# Editing a nanobody against a Chloroflexota nucleotidyltransferase domain

The surface this nanobody covered was rich in arginine, with a glutamate and a few hydrophobic side chains spread over neighbouring loops and helices. It belongs to a nucleotidyltransferase domain-containing protein from a Chloroflexota bacterium.

Target sequence: MPARDRPPKTAADLTPEEMEAYRRAAQARRTARERAIAARRQRAWNVAHASARLLKTRFGARRVWAFGSLLRRGFDLDSDVDLMVEGLSPAQLNQALEAIQELDPEIGVDLLRWEEKTLPASLRRRVEREGVEL

Starting nanobody: QVQLVESGGALVQPGGSLRLSCAASGFTYDPYLMRWYRQAPGKEREWVAGMNLIVNVTSYEDSVKGRFTISRDDARNTVYLQMNSLKPEDTAVYYCNVEDDRNYWGQGTQVTVSS

The two are predicted to dock like this:
């Protein structure tokens, strides 16, 4: 282990050149993270559209919406795709989820059924008004 | 300080048109969801239309579909509600709403549709 007793450097200890190098490195990390998030968001949208097509063509779903963090500024590198589906029976749910997970193993998908009795009415209204129908 | 300013409310005849504006300022970054609500006297405030500014997707209450159109001007950080074929039942105070880290509301602009 290298020396662990060295005092931490602060901004006041840095030369102008060191401060500029620190600022450049921090900006590069922020830019790289923003690009990674944008790339994951694009993959997540691809999964959402492919899931909707699969749900409609293989499972007979009538309507599918994307909602949640995919539609928000807070989407991040570990965010999942949230889908609401109308016209999927409870018996079909596991088979549908298995098929969807094969589309992109790194993108998790949460699938809620529109007809589910325990679904809050406020969530249905939010999805109808603010979700993206696929 | 976040501020929403609605404008464009007026008195119009049935069948007429109006364009409402909602100018947003004071946000650190662009808000992600802008909505229009309306409240008629003695009624609950009701949702009219919304636009997700991240993905540019719009949605409308059934009673206004085909008559109202939401749009944006990125350069001015402004969202519009174009209201065509206005009916007396559209009479209300119209409110702009922005959701970001919390909900922000404008002061409202009065639309009156009457002969």
């Amino acid at each position: 282990m290298p020396a662990r007793d060295r005092p931490p450097k602060t901004a006041a200890d840095l030369t102008p050149e060191e401060m500029e190098a620190y600022r450049r490195a921090a900006q590069a990390r922020r830019t790289a993270r923003e690009r990674a998030i944008a790339a994951r968001r694009q993959r997540a949208w691809n999964v959402a559209h492919a899931s909707a097509r699969l749900l409609k063509t293989r499972f007979g779903a009538r309507r599918v919406w994307a909602f949640g963090s995919l539609l928000r500024r807070g989407f991040d590198l570990d965010s999942d795709v949230d889908l609401m589906v109308e016209g999927l029976s409870p018996a079909q749910l596991n088979q549908a989820l298995e098929a969807i997970q094969e589309l992109d193993p790194e993108i998790g998908v949460d699938l809620l059924r529109w007809e589910e009795k325990t679904l809050p009415a406020s969530l249905r209204r939010r999805v109808e008004r603010e979700g993206v129908e696929l | 300080q976040v501020q929403l300013v609605e404008s464009g409310g007026a008195l119009v005849q049935p069948g007429g048109s109006l364009r409402l504006s909602c100018a947003a300022s004071g946000f650190t970054y662009d808000p992600y969801l802008m909505r229009w609500y309306r409240q008629a006297p003695g009624k609950e405030r009701e949702w009219v239309a919304g636009m997700n500014l991240i993905v540019n997707v719009t949605s409308y209450e059934d009673s206004v579909k085909g008559r109202f159109t939401i749009s944006r001007d990125d350069a001015r950080n402004t969202v519009y509600l174009q209201m065509n074929s206005l009916k007396p039942e559209d009479t209300a105070v119209y409110y702009c709403n922005v959701e970001d880290d919390r909900n922000y509301w404008g002061q409202g602009t009065q639309v009156t549709v009457s002969s």

All structures and outcomes here were computed, not measured. Numbering runs sequentially along each chain, without an antibody numbering scheme. Each design was made by editing the best binder so far, called the reference, and was compared with it.

At the start, the binder's CDR1 and CDR2 met the target's Leu71–Arg73 loop, and Glu99 in CDR3 paired with the target's Arg72. Nearby, the binder's Leu33, Arg35, Trp47 and Ser59 engaged the helix carrying Arg129 and Glu130.

## Asp100Gly

Carrying Asp100Gly in CDR3, the binder formed a weaker predicted interaction than the reference. The aspartate had only grazed the target's Arg73, yet the glycine design found no reliable pose. Removing a negative charge near arginine, or loosening the loop, may have been the cost.

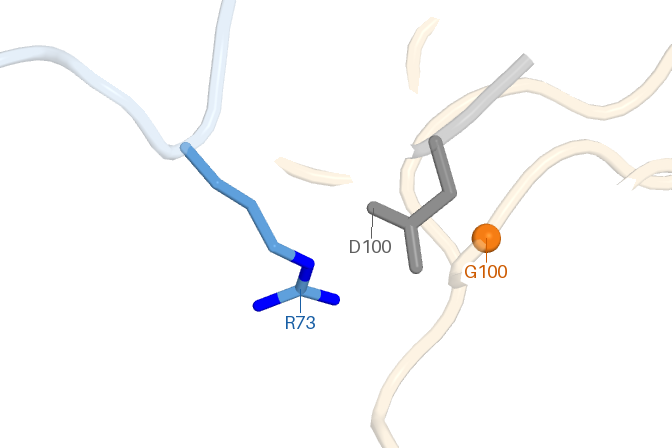
Asp100Gly beside the target's Arg73, with the old side chain in gray, the new residue in orange and the target in blue. Each close-up shows one of several predicted models, with close polar atoms joined by dashes; the discussion ignores those that don't recur across predictions.

## Asp30Leu, Tyr32Trp and Ser59Ala

With Asp30Leu and Tyr32Trp in CDR1 and Ser59Ala in CDR2, the binder underperformed the reference in prediction. Asp30 had made a backbone hydrogen bond to the target's Arg73. Tyr32 had rested on Leu71 and Arg72, hydrogen bonding to the latter, and Ser59 had bonded to the Arg129 backbone. The replacements were all more hydrophobic and the pose became uncertain, but no single edit could be blamed.

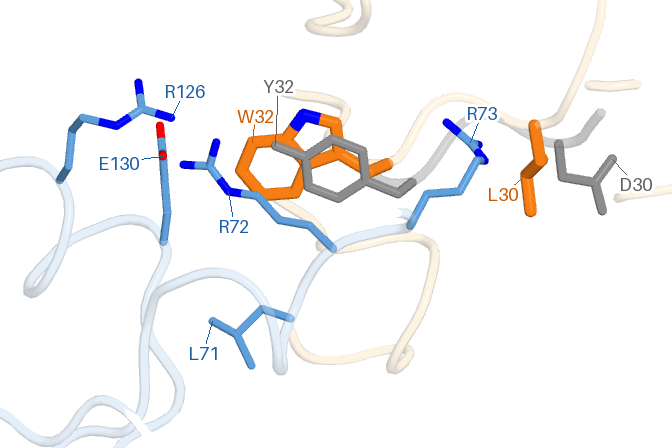
Tyr32Trp and Asp30Leu with the target's Leu71, Arg72, Arg73, Arg126 and Glu130.

## Ile54Val

Where Ile54Val was made in CDR2, predicted affinity climbed sharply. Isoleucine had just brushed the target's Arg41, Leu71 and Arg73. Valine, one carbon smaller, settled against Leu71, Arg72 and Arg73, and the binder's Tyr32 gained a hydrogen bond to Arg126. In this sequence context, the smaller branch may have let the loop seat more closely. This design became the reference.

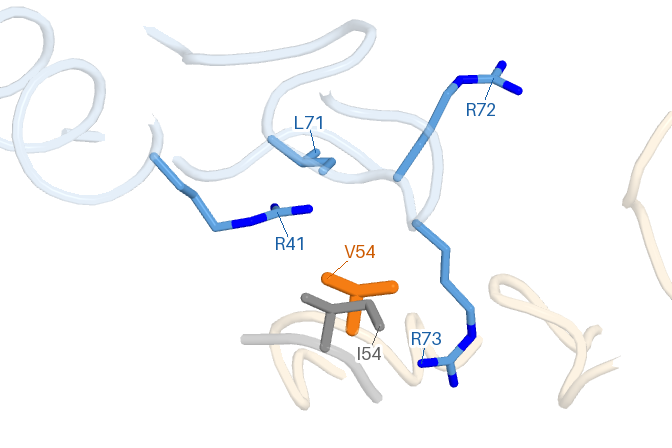
Ile54Val with the target's Arg41, Leu71, Arg72 and Arg73.

## Glu99Asp

With Glu99Asp in CDR3, the modelled interaction was weaker than the reference's. Glutamate had formed salt bridges with the target's Arg72 and Arg126. Aspartate lost them while staying near the like-charged Glu130, and the bond from the binder's Tyr32 to Arg126 also disappeared. The charge was unchanged, so the shorter side chain probably lacked reach.

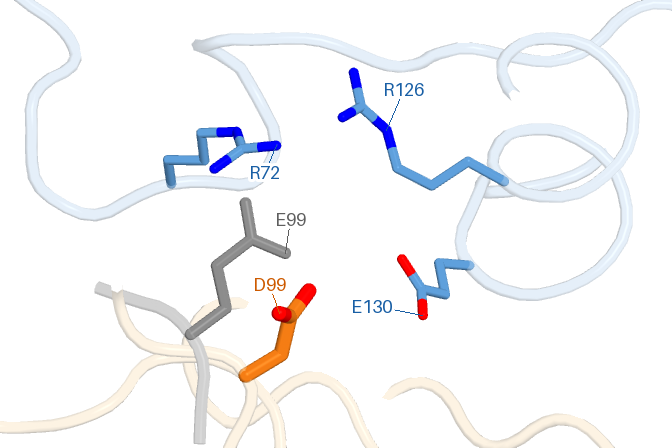
Glu99Asp with the target's Arg72, Arg126 and Glu130.

## Tyr29Phe, Val57Thr and Asp101Glu

Combining Tyr29Phe, Val57Thr and Asp101Glu, one in each CDR, gave a binder predicted to outperform the reference. Positions 29 and 101 had no lasting target contact before or after, and position 57 only skimmed the target's Val132 either way.

The differences appeared elsewhere. The binder's Asp30 gained packing and a salt bridge with Arg73, Arg35 packed against Glu130, and Glu99 no longer sat close to that glutamate. The effect seemed indirect and could not be assigned to one edit. All three were carried into the new reference.

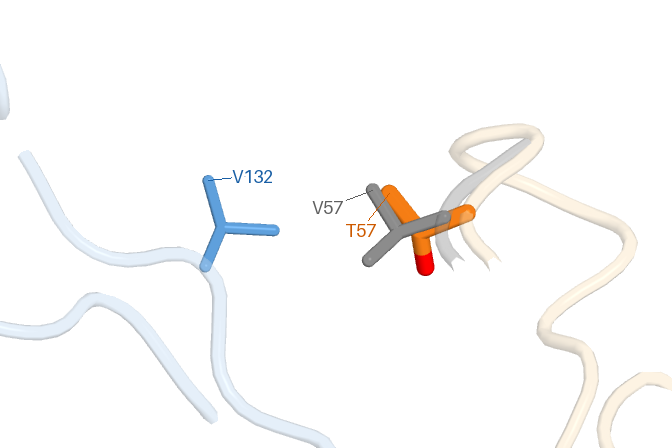
Val57Thr beside the target's Val132.

## Leu33Asn

With Leu33Asn in CDR1, computed affinity fell steeply. Leucine had lain against the target's Glu130, whereas asparagine made no consistent contact, and the binder's Val55 lost its packing on Leu71. Even a charged residue has a hydrocarbon stem, and leucine probably covered it better than a small polar amide could.

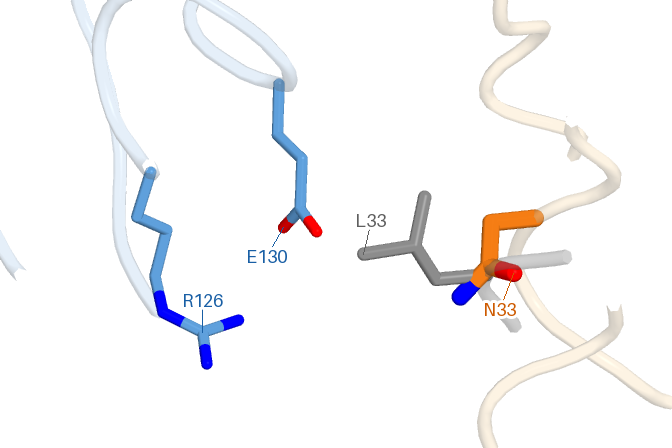
Leu33Asn with the target's Arg126 and Glu130.

## Leu53Trp

Carrying Leu53Trp in CDR2, the binder made a weaker predicted interaction than the reference. Leucine and tryptophan alike only grazed the target's Arg73, so the large ring added no useful packing. The binder's Arg35 also stopped packing against Glu130, though the contacts did not show why.

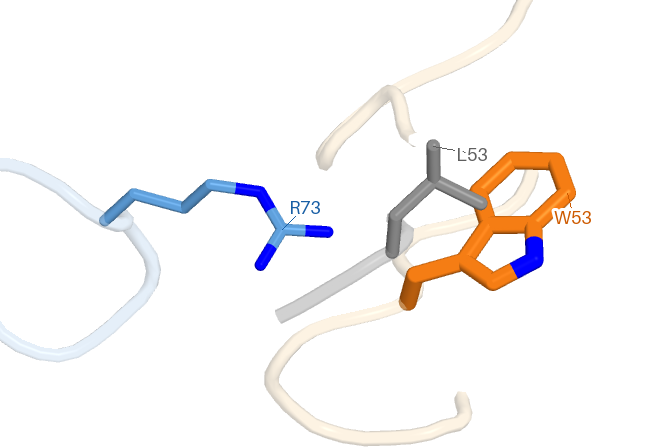
Leu53Trp beside the target's Arg73.

## Glu99Gln

The Glu99Gln design was predicted to fall far short of the reference. The binder's glutamate had been paired with the target's Arg126, and glutamine left no dependable pose. Since the two side chains are nearly the same shape, the missing negative charge was the likely cause.

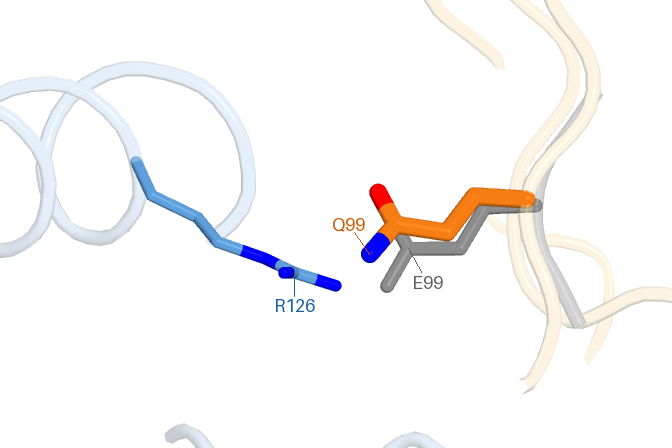
Glu99Gln, laid onto the earlier design's pose, beside the target's Arg126.

## Asp30Asn, Asn52Thr and Glu99Arg

Where Asp30Asn, Asn52Thr and Glu99Arg were made together, expected affinity dropped sharply. The binder's Asp30 and Glu99 had formed salt bridges with the target's Arg73 and Arg126, respectively, and Asn52 had hydrogen bonded to the Leu71 backbone. No convincing pose emerged. Removing acids and adding an arginine opposite a positive surface plausibly hurt, although the individual effects could not be separated.

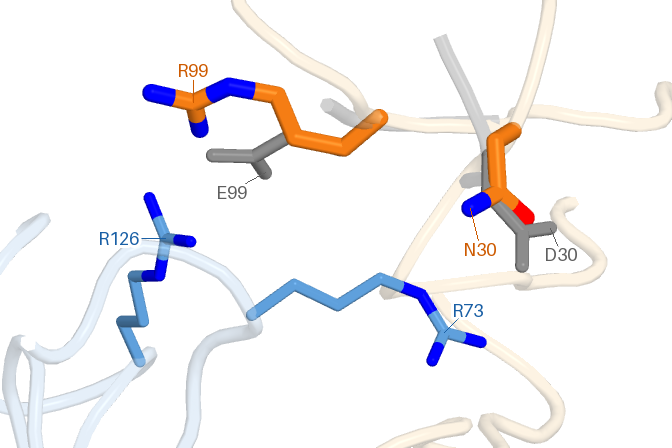
Glu99Arg and Asp30Asn, laid onto the earlier design's pose, with the target's Arg73 and Arg126.

## Ser59Tyr

With Ser59Tyr in CDR2, the computed interaction was weaker than the reference's. Serine had hydrogen bonded to the backbone of the target's Arg129. Tyrosine spread across Arg129, Glu130 and Gly131, bonding to the backbone of the last two.

Meanwhile, the binder's Arg35 lost its packing on Glu130, and Val55 its packing on Leu71. The bulky ring may have won its local contacts by pushing the rest of the interface out of place.

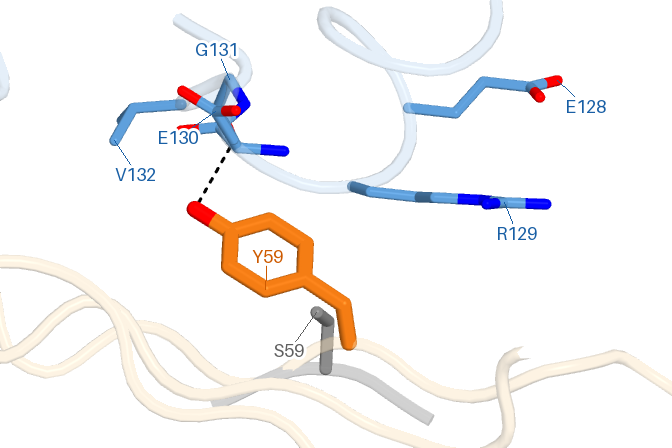
Ser59Tyr along the target's Glu128, Arg129, Glu130, Gly131 and Val132.

## Asn52Tyr

In the prediction, Asn52Tyr left the binder well behind the reference. The compact CDR2 asparagine had hydrogen bonded to the backbone of the target's Leu71, and the tyrosine design could not be placed with confidence. A long aromatic side chain probably could not reproduce that close approach to the main chain.

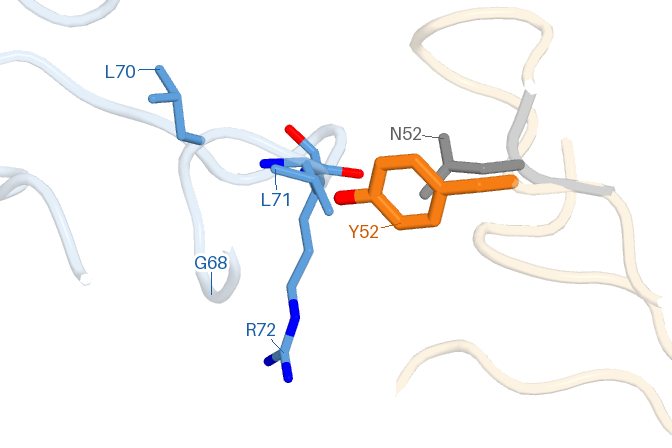
Asn52Tyr, laid onto the earlier design's pose, with the target's Gly68, Leu70, Leu71 and Arg72.

## Arg35Ser

With Arg35Ser in CDR1, predicted affinity suffered a large drop. Arginine had packed against the target's Glu130 and formed a salt bridge with it, despite lying near the like-charged Arg126. Serine offered neither the reach nor the charge, and the pose became unreliable. The pairing with Glu130 apparently outweighed any repulsion.

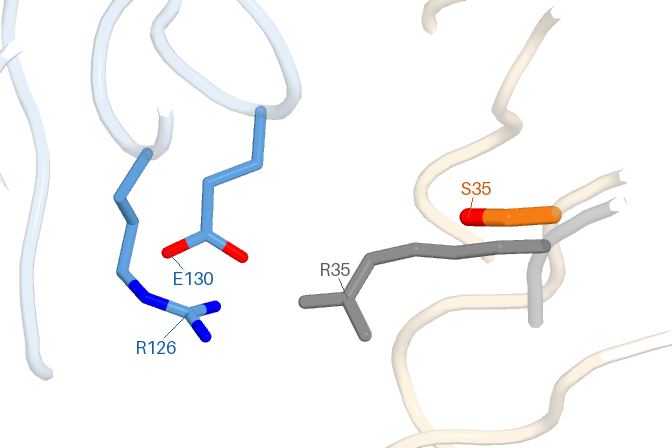
Arg35Ser with the target's Arg126 and Glu130.

## Ser59Arg

Carrying Ser59Arg, the binder formed a much weaker modelled interaction than the reference. In place of serine's hydrogen bond to the backbone of the target's Arg129, there was no settled pose. As with tyrosine, size may have been the problem, here perhaps compounded by a positive charge next to a target arginine.

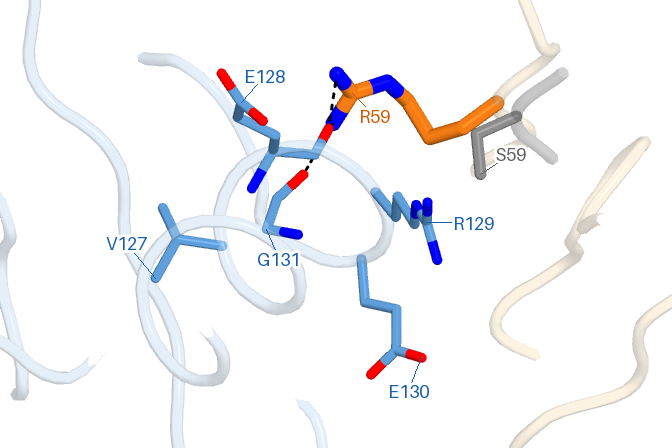
Ser59Arg along the target's Val127, Glu128, Arg129, Glu130 and Gly131.

## Val54Ile

Val54Ile, which restored the original CDR2 residue, was predicted to outperform the reference. Valine had packed against the target's Leu71, Arg72 and Arg73, and isoleucine kept the contacts with the arginines. Around Arg73, the binder's Phe29 and Asp100 gained packing and Tyr32 gained a hydrogen bond to the backbone, while Asp30 lost its packing and salt bridge.

The opposite swap had helped earlier, before the edits at 29, 57 and 101. The preferred size at position 54 therefore seemed to depend on the surrounding loops. This design became the reference.

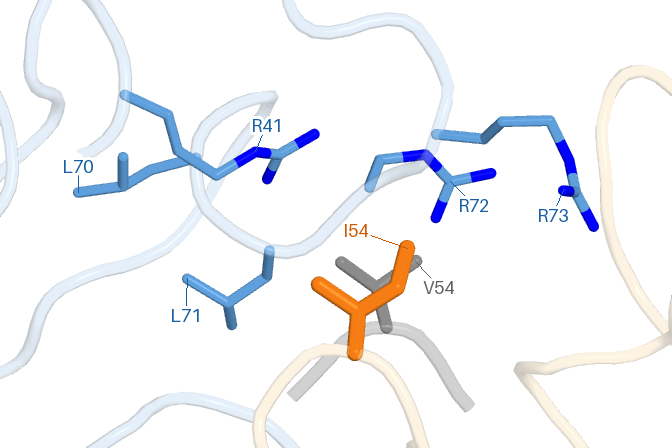
Val54Ile with the target's Arg41, Leu70, Leu71, Arg72 and Arg73.

## Phe29Val, Tyr32His and Leu33Pro

Where Phe29Val, Tyr32His and Leu33Pro were made in CDR1, computed affinity plunged. Phe29 had rested on the target's Arg73, Tyr32 on Arg72 and Arg73, and Leu33 had lightly touched Arg72 and Glu130. The edited binder had no trustworthy pose. Smaller side chains may have covered the arginines poorly, and proline may have distorted the loop, but these effects were not isolated.

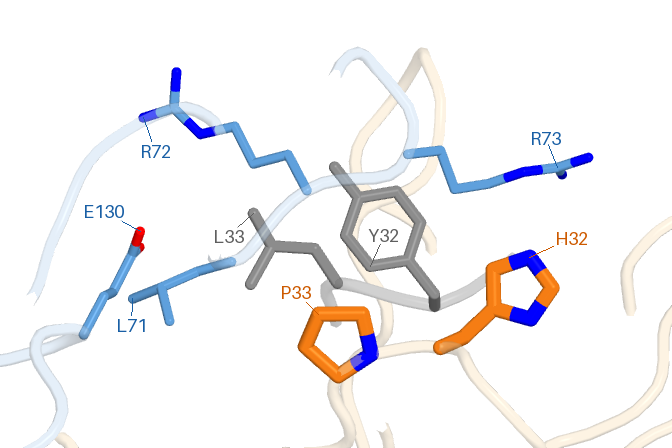
Tyr32His and Leu33Pro with the target's Leu71, Arg72, Arg73 and Glu130.

## Arg35Tyr

With Arg35Tyr, the predicted interaction was far weaker than the reference's. The binder's arginine had supplied packing and a salt bridge to the target's Glu130, and tyrosine gave no clear placement. Small serine and large tyrosine had now fared alike, suggesting that bulk could not substitute for positive charge.

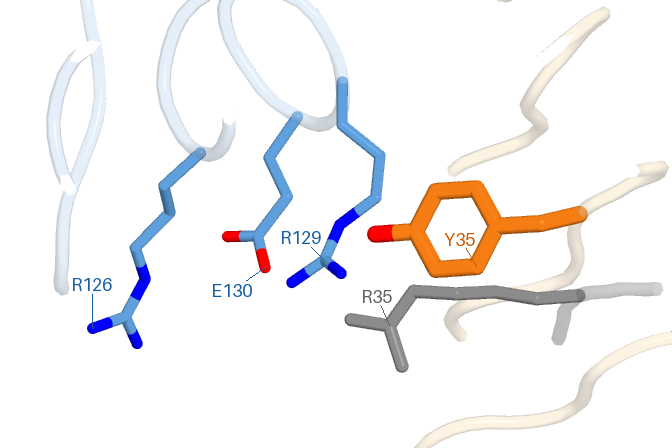
Arg35Tyr with the target's Arg126, Arg129 and Glu130.

## Glu99Asn

The Glu99Asn binder underperformed the reference by a wide predicted margin. Glutamate had bridged the target's Arg72 and Arg126, while asparagine yielded no reliable pose. Shorter and neutral, it gave up both properties that the aspartate and glutamine designs had suggested were important.

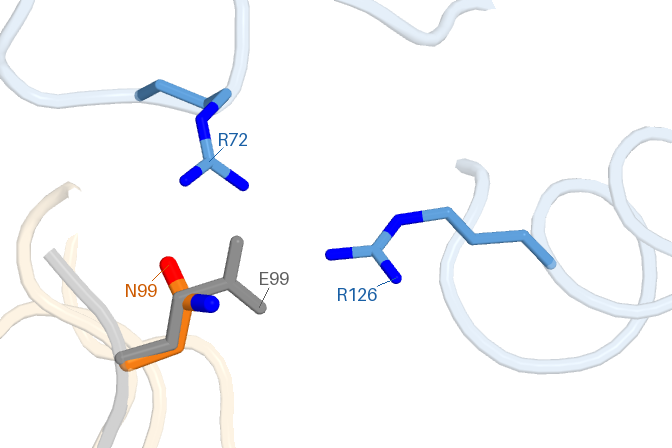
Glu99Asn, laid onto the earlier design's pose, with the target's Arg72 and Arg126.

## Met34Ser, Leu53Gln and Thr58Ile

With Met34Ser in CDR1 and Leu53Gln and Thr58Ile in CDR2, modelled affinity slipped. None of these positions held a persistent target contact before or after. The binder's Asp30 regained its salt bridge with Arg73 and Arg35 no longer lay near Arg126, but Phe29 lost its packing on Arg73 and Arg35 its packing on Glu130. Altered support for the loops was a possible cause, with no single edit identifiable.

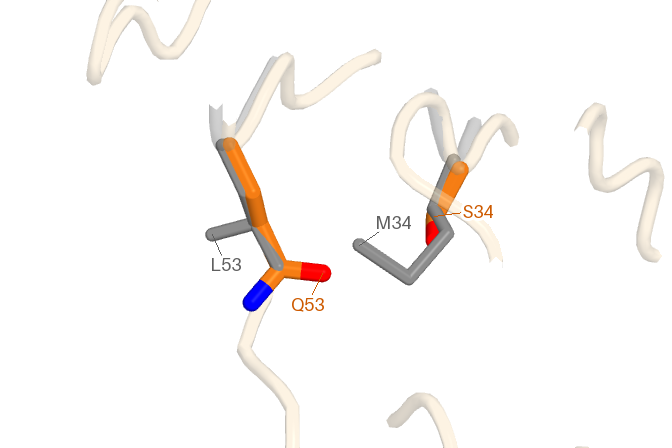
Met34Ser and Leu53Gln, with no target residue close enough to be drawn.

## What the predictions favor for this target

The best design was the one produced by Val54Ile. It differed from the start only by Tyr29Phe, Val57Thr and Asp101Glu, yet was predicted to bind far better, with a confidently modelled interface.

Best design: QVQLVESGGALVQPGGSLRLSCAASGFTFDPYLMRWYRQAPGKEREWVAGMNLIVNTTSYEDSVKGRFTISRDDARNTVYLQMNSLKPEDTAVYYCNVEDERNYWGQGTQVTVSS

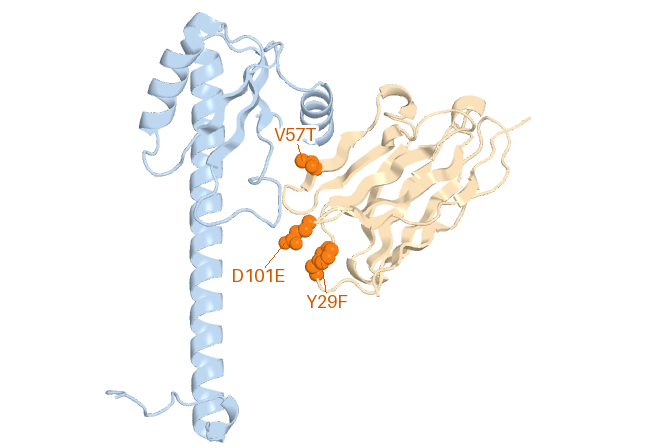
The whole final complex, with the target pale blue, the binder pale orange and side chains that differ from the start as orange spheres.

Above all, the predictions favored matched charges with enough reach: glutamate at binder position 99 for the target's Arg72 and Arg126, and arginine at 35 for Glu130. Aspartate at 100, which paired with Arg73 in the best design, was preferred to glycine.

Compact polar residues suited the target's backbone, with Asn52 bonding to Leu71 and Ser59 to Arg129. Hydrophobic side chains covered the rest. Leucine was preferred to asparagine at 33, the aromatic Phe29 and Tyr32 lay against the arginine loop, and position 54 took isoleucine or valine depending on context. Val55, against Trp45, Leu71 and Val132, and framework Trp47, against Arg129, also contributed packing, though neither was edited.

The predictions argued against neutralizing 35 or 99, shortening 99, and adding bulk at 52, 53 or 59. Positions with little direct contact also called for care, since edits there accompanied both gains and losses across the interface.